Scientist: How does a small helical binder grip a surface where aromatic and aliphatic side chains lie among amides, charges and exposed loop backbone? It has to cover the greasy parts without stranding polar groups away from water. The target here is a DUF5071 domain-containing protein from Clostridiaceae.

Its sequence is: MDSNILLNLSWNLSLDIQEEAICNIASIIDLNPKELLQPGSKEYWQNAAKVLFKLGYPKIREVIPGLLRWLQDINWPGSNIVMEVLGTIPKHVFIPYLEDAVIESLSEDDDIWIEGLSYFLEQFDLKESNFTSKEVYLALVKGSEFWK

The starting minibinder, of 77 residues, is: KLKRRLLESADDQIEMAAAEVENRESEENKDKAEEFFAFILSLKEKLRAGEDEDNEELLKALYRALREARFEFYFGR

Predicted structure:
Amino acid sequence: MDSNILLNLSWNLSLDIQEEAICNIASIIDLNPKELLQPGSKEYWQNAAKVLFKLGYPKIREVIPGLLRWLQDINWPGSNIVMEVLGTIPKHVFIPYLEDAVIESLSEDDDIWIEGLSYFLEQFDLKESNFTSKEVYLALVKGSEFWK
Amino acid sequence: KLKRRLLESADDQIEMAAAEVENRESEENKDKAEEFFAFILSLKEKLRAGEDEDNEELLKALYRALREARFEFYFGR
């Protein structure tokens, strides 16, 4: 995908230009959703996330791991929208991706990422039995205390 | 690492709020953006003073507060 089409996603442009760009990009038939994962500088991220939300599941299936990495800092631009996108995924499809992300965050000692991922415990009403690893569930429970 | 992430996030929120003020026609949204500017500047001041460097719980509380304020000002409400 030509990076020039993303230039109008900048939050520094007028709202009309931003909104038109979101709609135009979401309408591209051969759009590669990987091009919308934290593209360029942060000024593009919020609107790129809005495009991904417009595409929705299943079109965004191949970028689920990248969306989970976007939650490494839930204060990053677009992260709230990413949480909403991921919340629309069927529970049984999402859980394996979530478990893989938690395993990765534990291996990197990234407790802020785990705290962001813990949002989905309540969103999907997840229990220990939903995971293959008890450690994953316990990490998420501990991370959920950040939100309370 | 947490202090660095928090300072980076504060800078991002300032840029977003500035762009929102420039692009919004509503006086309500401008007032909210100005409140957010004041909050973020106060946060950066606390972090630059260095008083919070060794207080992880305070840094986590400030991180959460920044997140909640962002939700108030920028996402569909």

Colleague: We can compare each variant with the running best. All the structures and binding outcomes here are computed, and none is measured.

Scientist: What does F75Y do, in the binder's third helix?

Colleague: The starting design has no reliable placement, so Phe75 has no contacts to assign. The variant ranks about the same and is set aside, although Tyr75 lies against the target's Asn80 and hydrogen-bonds to it.

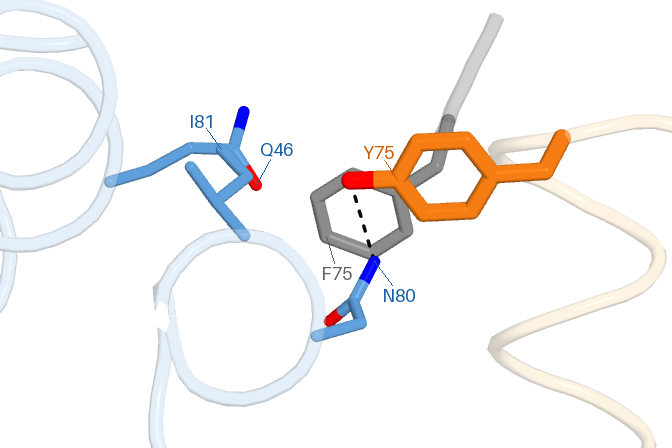
F75Y, with the old side chain gray, the new one orange, and target Gln46, Asn80 and Ile81 blue. Dashes in these pictures mark polar contacts in a single prediction; some don't hold up in repeat predictions, and the text doesn't count them.

Scientist: And N23L, in the first helix?

Colleague: Asn23 likewise has no defined partners. Trading its amide for hydrocarbon leaves the ranking essentially unchanged and the binder's placement still uncertain.

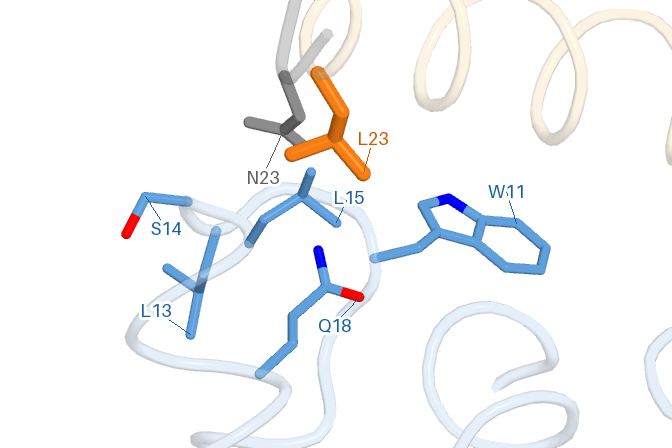
N23L near target Trp11, Leu13, Ser14 and Leu15.

Scientist: What about R67F, in the third helix?

Colleague: Arg67's contacts are also undefined. This variant ranks better and becomes the running best. Phe67 nestles against target Ile74, Asn80, Met83 and Trp147, while its backbone hydrogen-bonds to Asn75. That largely nonpolar patch probably welcomes an aromatic ring more than a charge that is costly to remove from water.

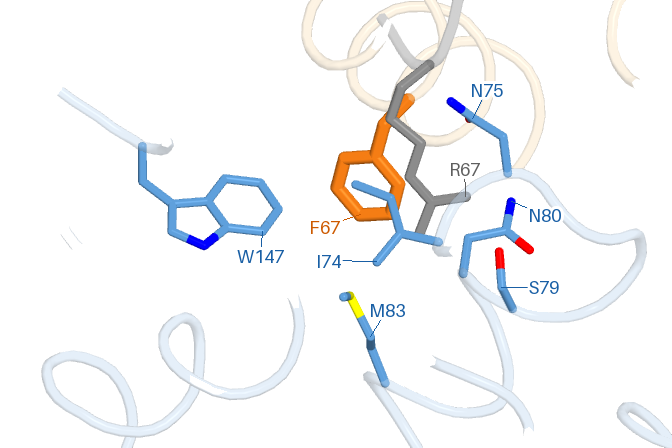
R67F among target Ile74, Asn75, Asn80, Met83 and Trp147.

Scientist: With Phe67 in place, how does N23L fare?

Colleague: Asn23 now rests against the target's Leu15. The variant ranks level with the running best, so asparagine stays. Leu23 touches the same leucine, apparently gaining nothing from being greasier.

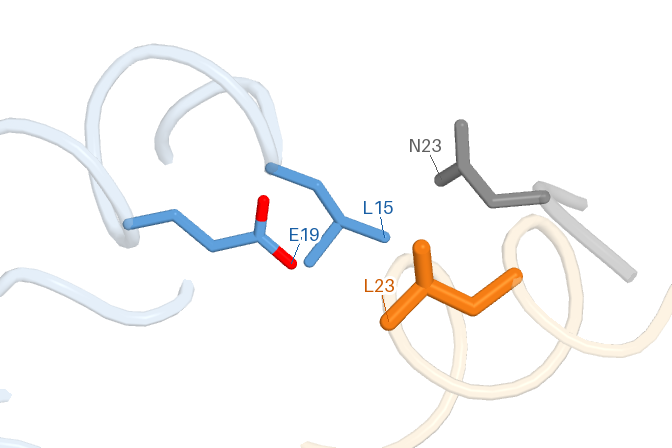
N23L beside target Leu15 and Glu19.

Scientist: What happens with L66I, in the third helix?

Colleague: Leu66 leans on the target's Asn75. The ranking hardly moves, and leucine remains. Ile66 keeps that contact despite branching closer to the backbone, while hydrogen bonds elsewhere rearrange with no net benefit.

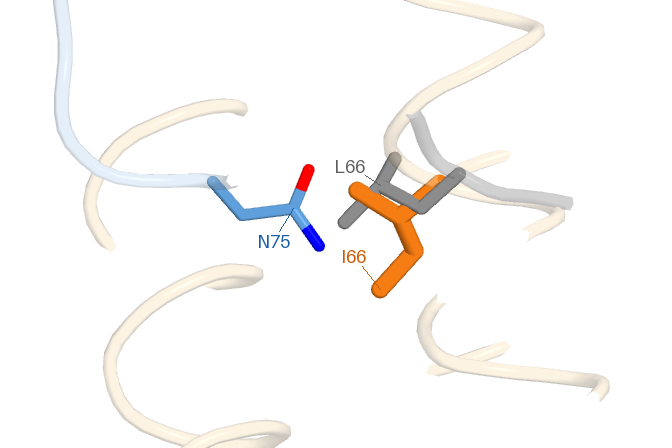
L66I next to target Asn75.

Scientist: And K60F, earlier in that helix?

Colleague: Lys60 forms a salt bridge with target Glu115 and touches Phe146. The variant ranks about equal and is not kept. Phe60 lies against both residues, so added packing may offset the lost charge pair.

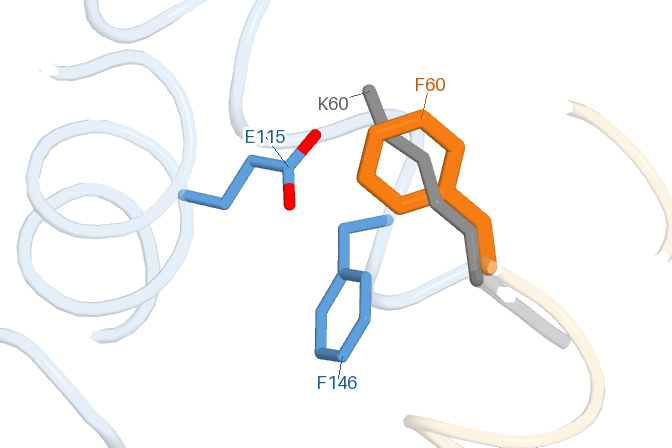
K60F with target Glu115 and Phe146.

Scientist: What does E8A do to the first helix?

Colleague: Glu8 only grazes the target's Lys42. There is no appreciable change in rank, and glutamate stays. Ala8 makes no lasting target contact, suggesting that this position contributes little.

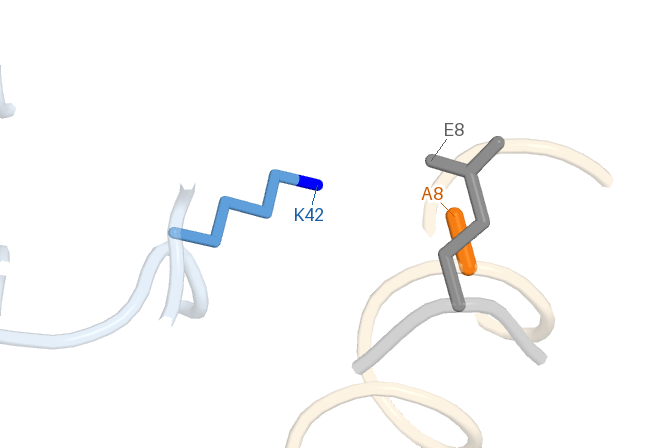
E8A near target Lys42.

Scientist: How about R64K, in the third helix?

Colleague: Arg64 contacts target Phe146 and hydrogen-bonds to its backbone. The variant is expected to be a stronger binder and is carried forward. Lys64 lies along target Phe146 and Trp147, bonding to the backbone of Trp147 and Lys148. Its slimmer tip may fit the end of the target chain better, though contacts elsewhere shift too.

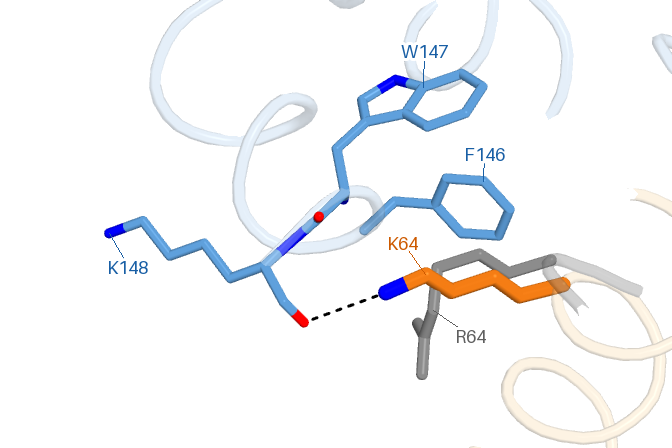
R64K beside target Phe146, Trp147 and Lys148.

Scientist: What comes of D12R, in the first helix?

Colleague: Asp12 sits against the target's Lys42 in a salt bridge. The variant ranks far worse, so aspartate stays. Arg12 touches target Lys42 and Pro77, but brings positive charge next to positive charge. Turning attraction into repulsion is the likely cause.

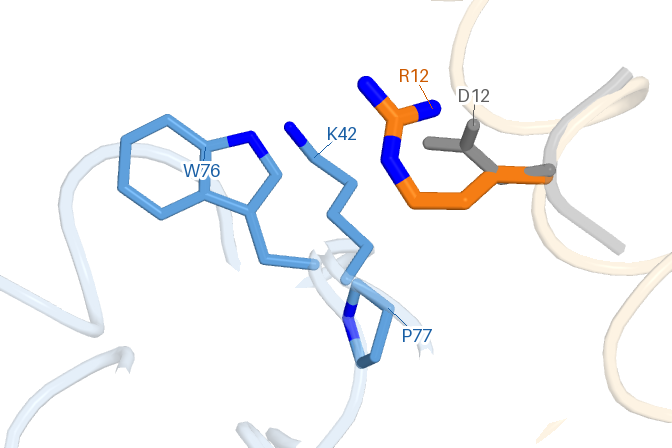
D12R with target Lys42, Trp76 and Pro77.

Scientist: And F75L?

Colleague: In the running best, Phe75 covers target Asn80 and Ile81. Leucine ranks much the same and is not adopted. It keeps the Asn80 contact and meets target Glu84 in place of Ile81, so a ring seems optional here.

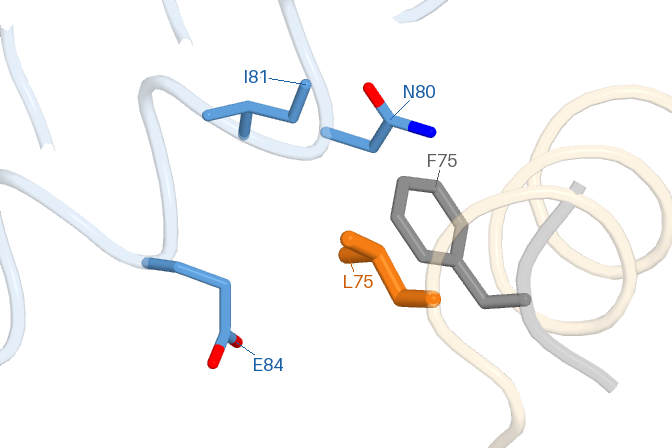
F75L near target Asn80, Ile81 and Glu84.

Scientist: What about Q13L, in the first helix?

Colleague: Gln13 just brushes the target's Asn75. This variant is expected to be a weaker binder and is dropped. Leu13 makes equally marginal contact, so the contacts do not explain the decline.

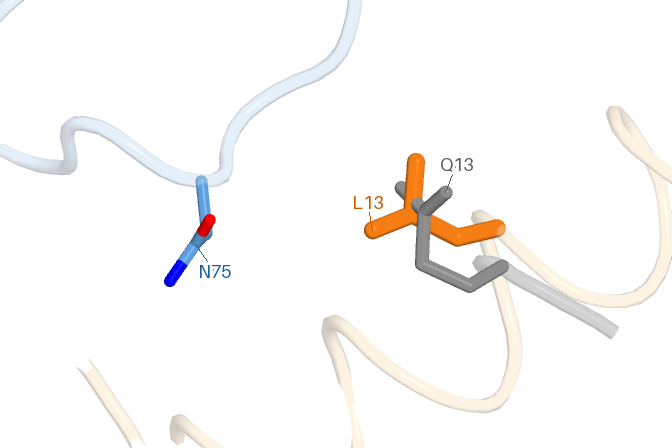
Q13L beside target Asn75.

Scientist: How does M16Q, a turn further along, compare?

Colleague: Met16 touches target Trp11, Gln46 and Pro77. The variant ranks better, making it the running best. Gln16 gives up Pro77 but stays against Trp11 and hydrogen-bonds to Gln46. It plausibly suits this mixed surface by offering similar reach with a polar tip.

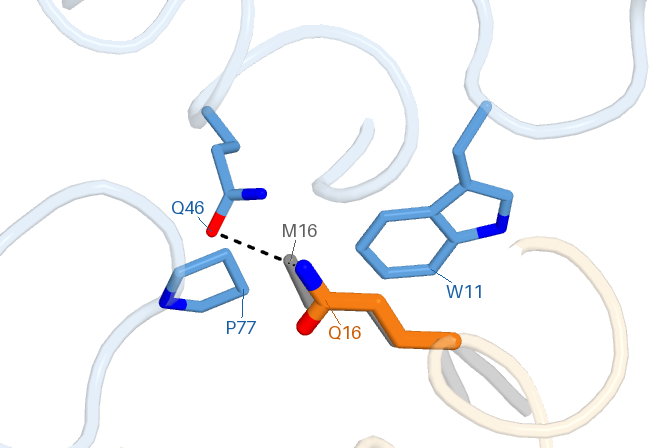
M16Q among target Trp11, Gln46 and Pro77.

Scientist: And A19N, on the same helix?

Colleague: Ala19 rests on the target's Trp11. Asparagine ranks worse, and alanine is retained. Asn19 keeps that contact and even adds a hydrogen bond to target Asn12. Perhaps the bond does not repay the cost of stripping water from a larger, polar side chain.

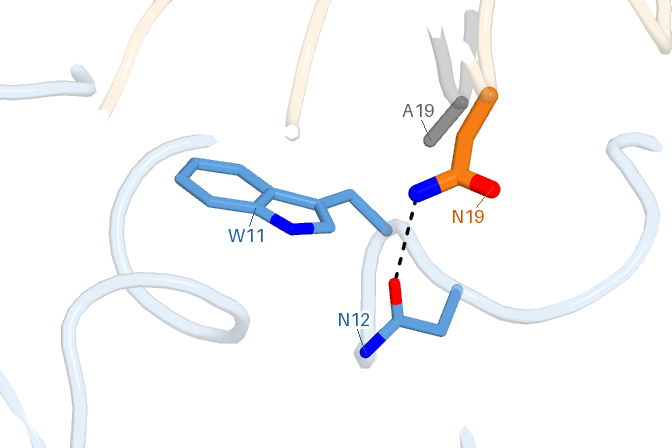
A19N with target Trp11 and Asn12.

Scientist: What does K60Y do?

Colleague: Lys60 now forms salt bridges with target Asp111 and Glu115. The result is roughly a tie, leaving lysine in place. Tyr60 lies against target Glu115 and Phe146, as phenylalanine does, again suggesting that packing can stand in for charge pairing.

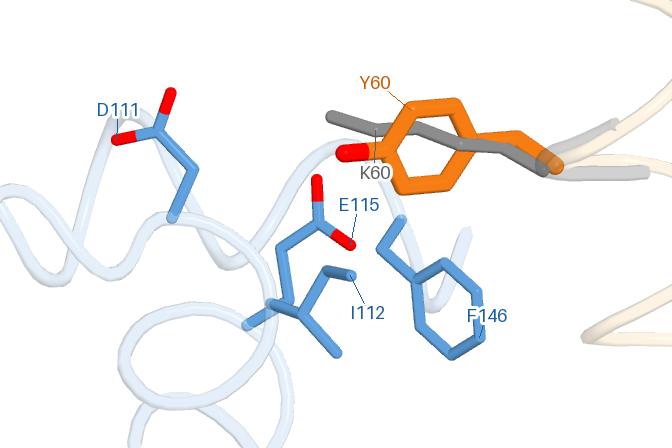
K60Y near target Asp111, Glu115 and Phe146.

Scientist: How about N23R?

Colleague: By this point Asn23 hydrogen-bonds to the backbone of target Trp11 and Leu13. The mutation ranks worse and is discarded. Arg23 keeps the Leu13 bond, loses the Trp11 bond, and touches target Ser14 and Leu15. Since leucine is tolerated in earlier variants, arginine's length or charge may matter more than the missing amide.

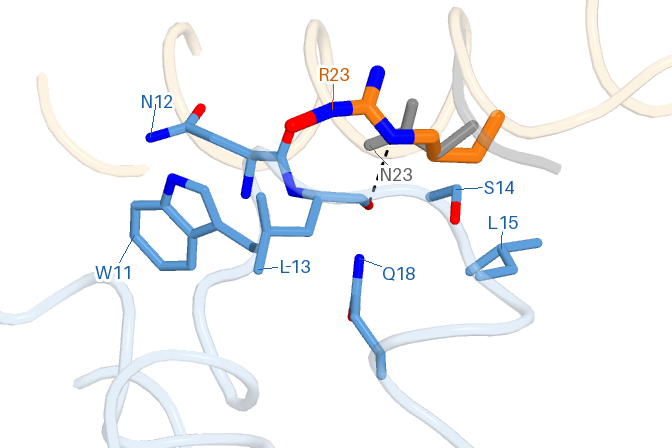
N23R alongside target Trp11, Leu13, Ser14 and Leu15.

Scientist: And R5K, near the start of the first helix?

Colleague: Arg5 hydrogen-bonds to the backbone of target Gln72. With lysine, the design is expected to be a stronger binder, and it becomes the running best. Lys5 instead lies against target Ile112. Its hydrocarbon stretch may gain more there than the hydrogen bond supplies.

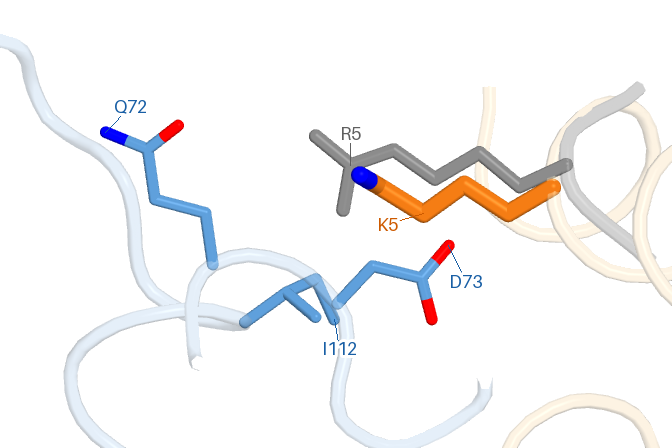
R5K with target Gln72, Asp73 and Ile112.

Scientist: What happens with Y63A, in the third helix?

Colleague: Tyr63 contacts target Asp73, Ile74, Asn75, Ile112 and Phe146, with hydrogen bonds to Asp73 and the Ile74 backbone. Its own backbone bonds to Asn75. Alanine ranks far worse, so tyrosine stays. Of those contacts, only the backbone bond to Asn75 survives, and binder Lys5 also loses target Ile112. Removing the ring and hydroxyl probably hollows out the interface's center.

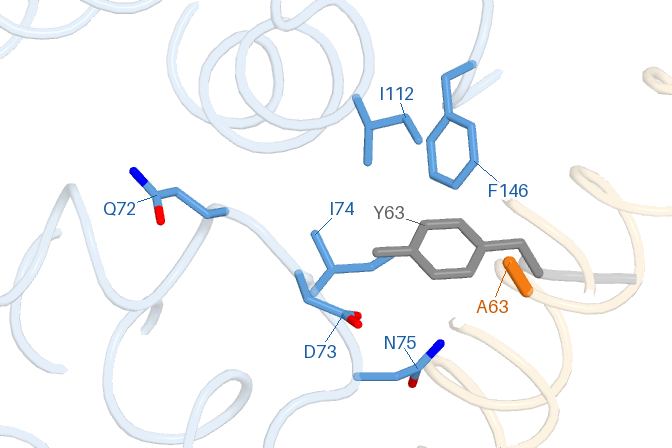
Y63A among target Asp73, Ile74, Asn75, Ile112 and Phe146.

Scientist: And A65E, on the same helix?

Colleague: Ala65 has no persistent contact with the target. The variant ranks worse and is not kept. Glu65 has none either, so any explanation is indirect, perhaps an effect on the binder's own fold.

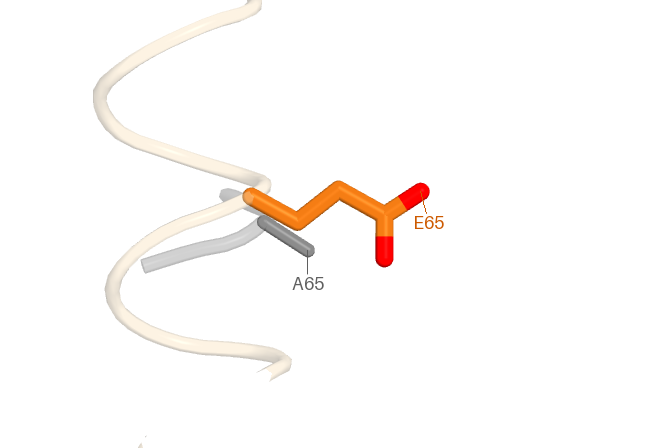
A65E, with no target residue close enough to be drawn.

Scientist: Which design comes out best overall?

Colleague: The one carrying R67F, R64K, M16Q and R5K. It ranks far better than the start, and its interface is predicted with confidence.

Its sequence is: KLKRKLLESADDQIEQAAAEVENRESEENKDKAEEFFAFILSLKEKLRAGEDEDNEELLKALYKALFEARFEFYFGR

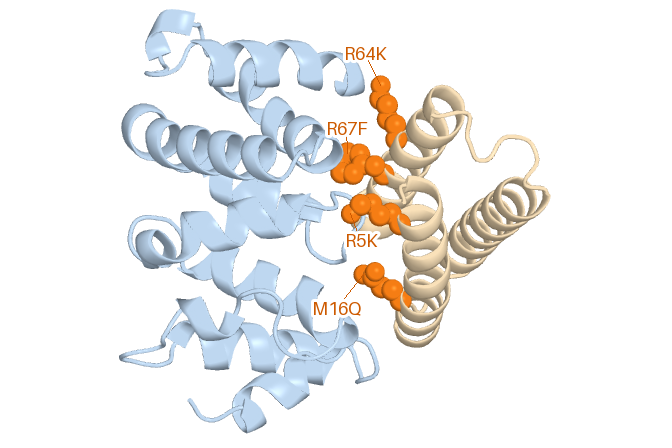
The final complex, with the target pale blue, the binder pale orange, and side chains that differ from the start as orange spheres.

Scientist: So what does this target want from a binder?

Colleague: The predictions favor an aromatic core on the third helix. Binder Tyr63 supplies packing and hydrogen bonds at the target's Asp73 to Asn75 loop, and Phe67 covers target Ile74, Met83 and Trp147. Binder Leu66 and Arg70 also engage that loop, though no variant tests Arg70. Around this core, lysine is preferred to arginine at binder position 64, by the target's chain end, and at position 5, by target Ile112.

Along the first helix, they favor a negative charge at 12 facing target Lys42, an amide at 16 reaching target Gln46, a small side chain at 19 against target Trp11, and a modest, neutral one at 23. Binder positions 8, 60, 66 and 75 tolerate the replacements tried. The changes to avoid most are positive charge beside target Lys42 and cutting binder Tyr63 back to alanine, followed by Leu13, Asn19, Arg23 or Glu65 in the binder.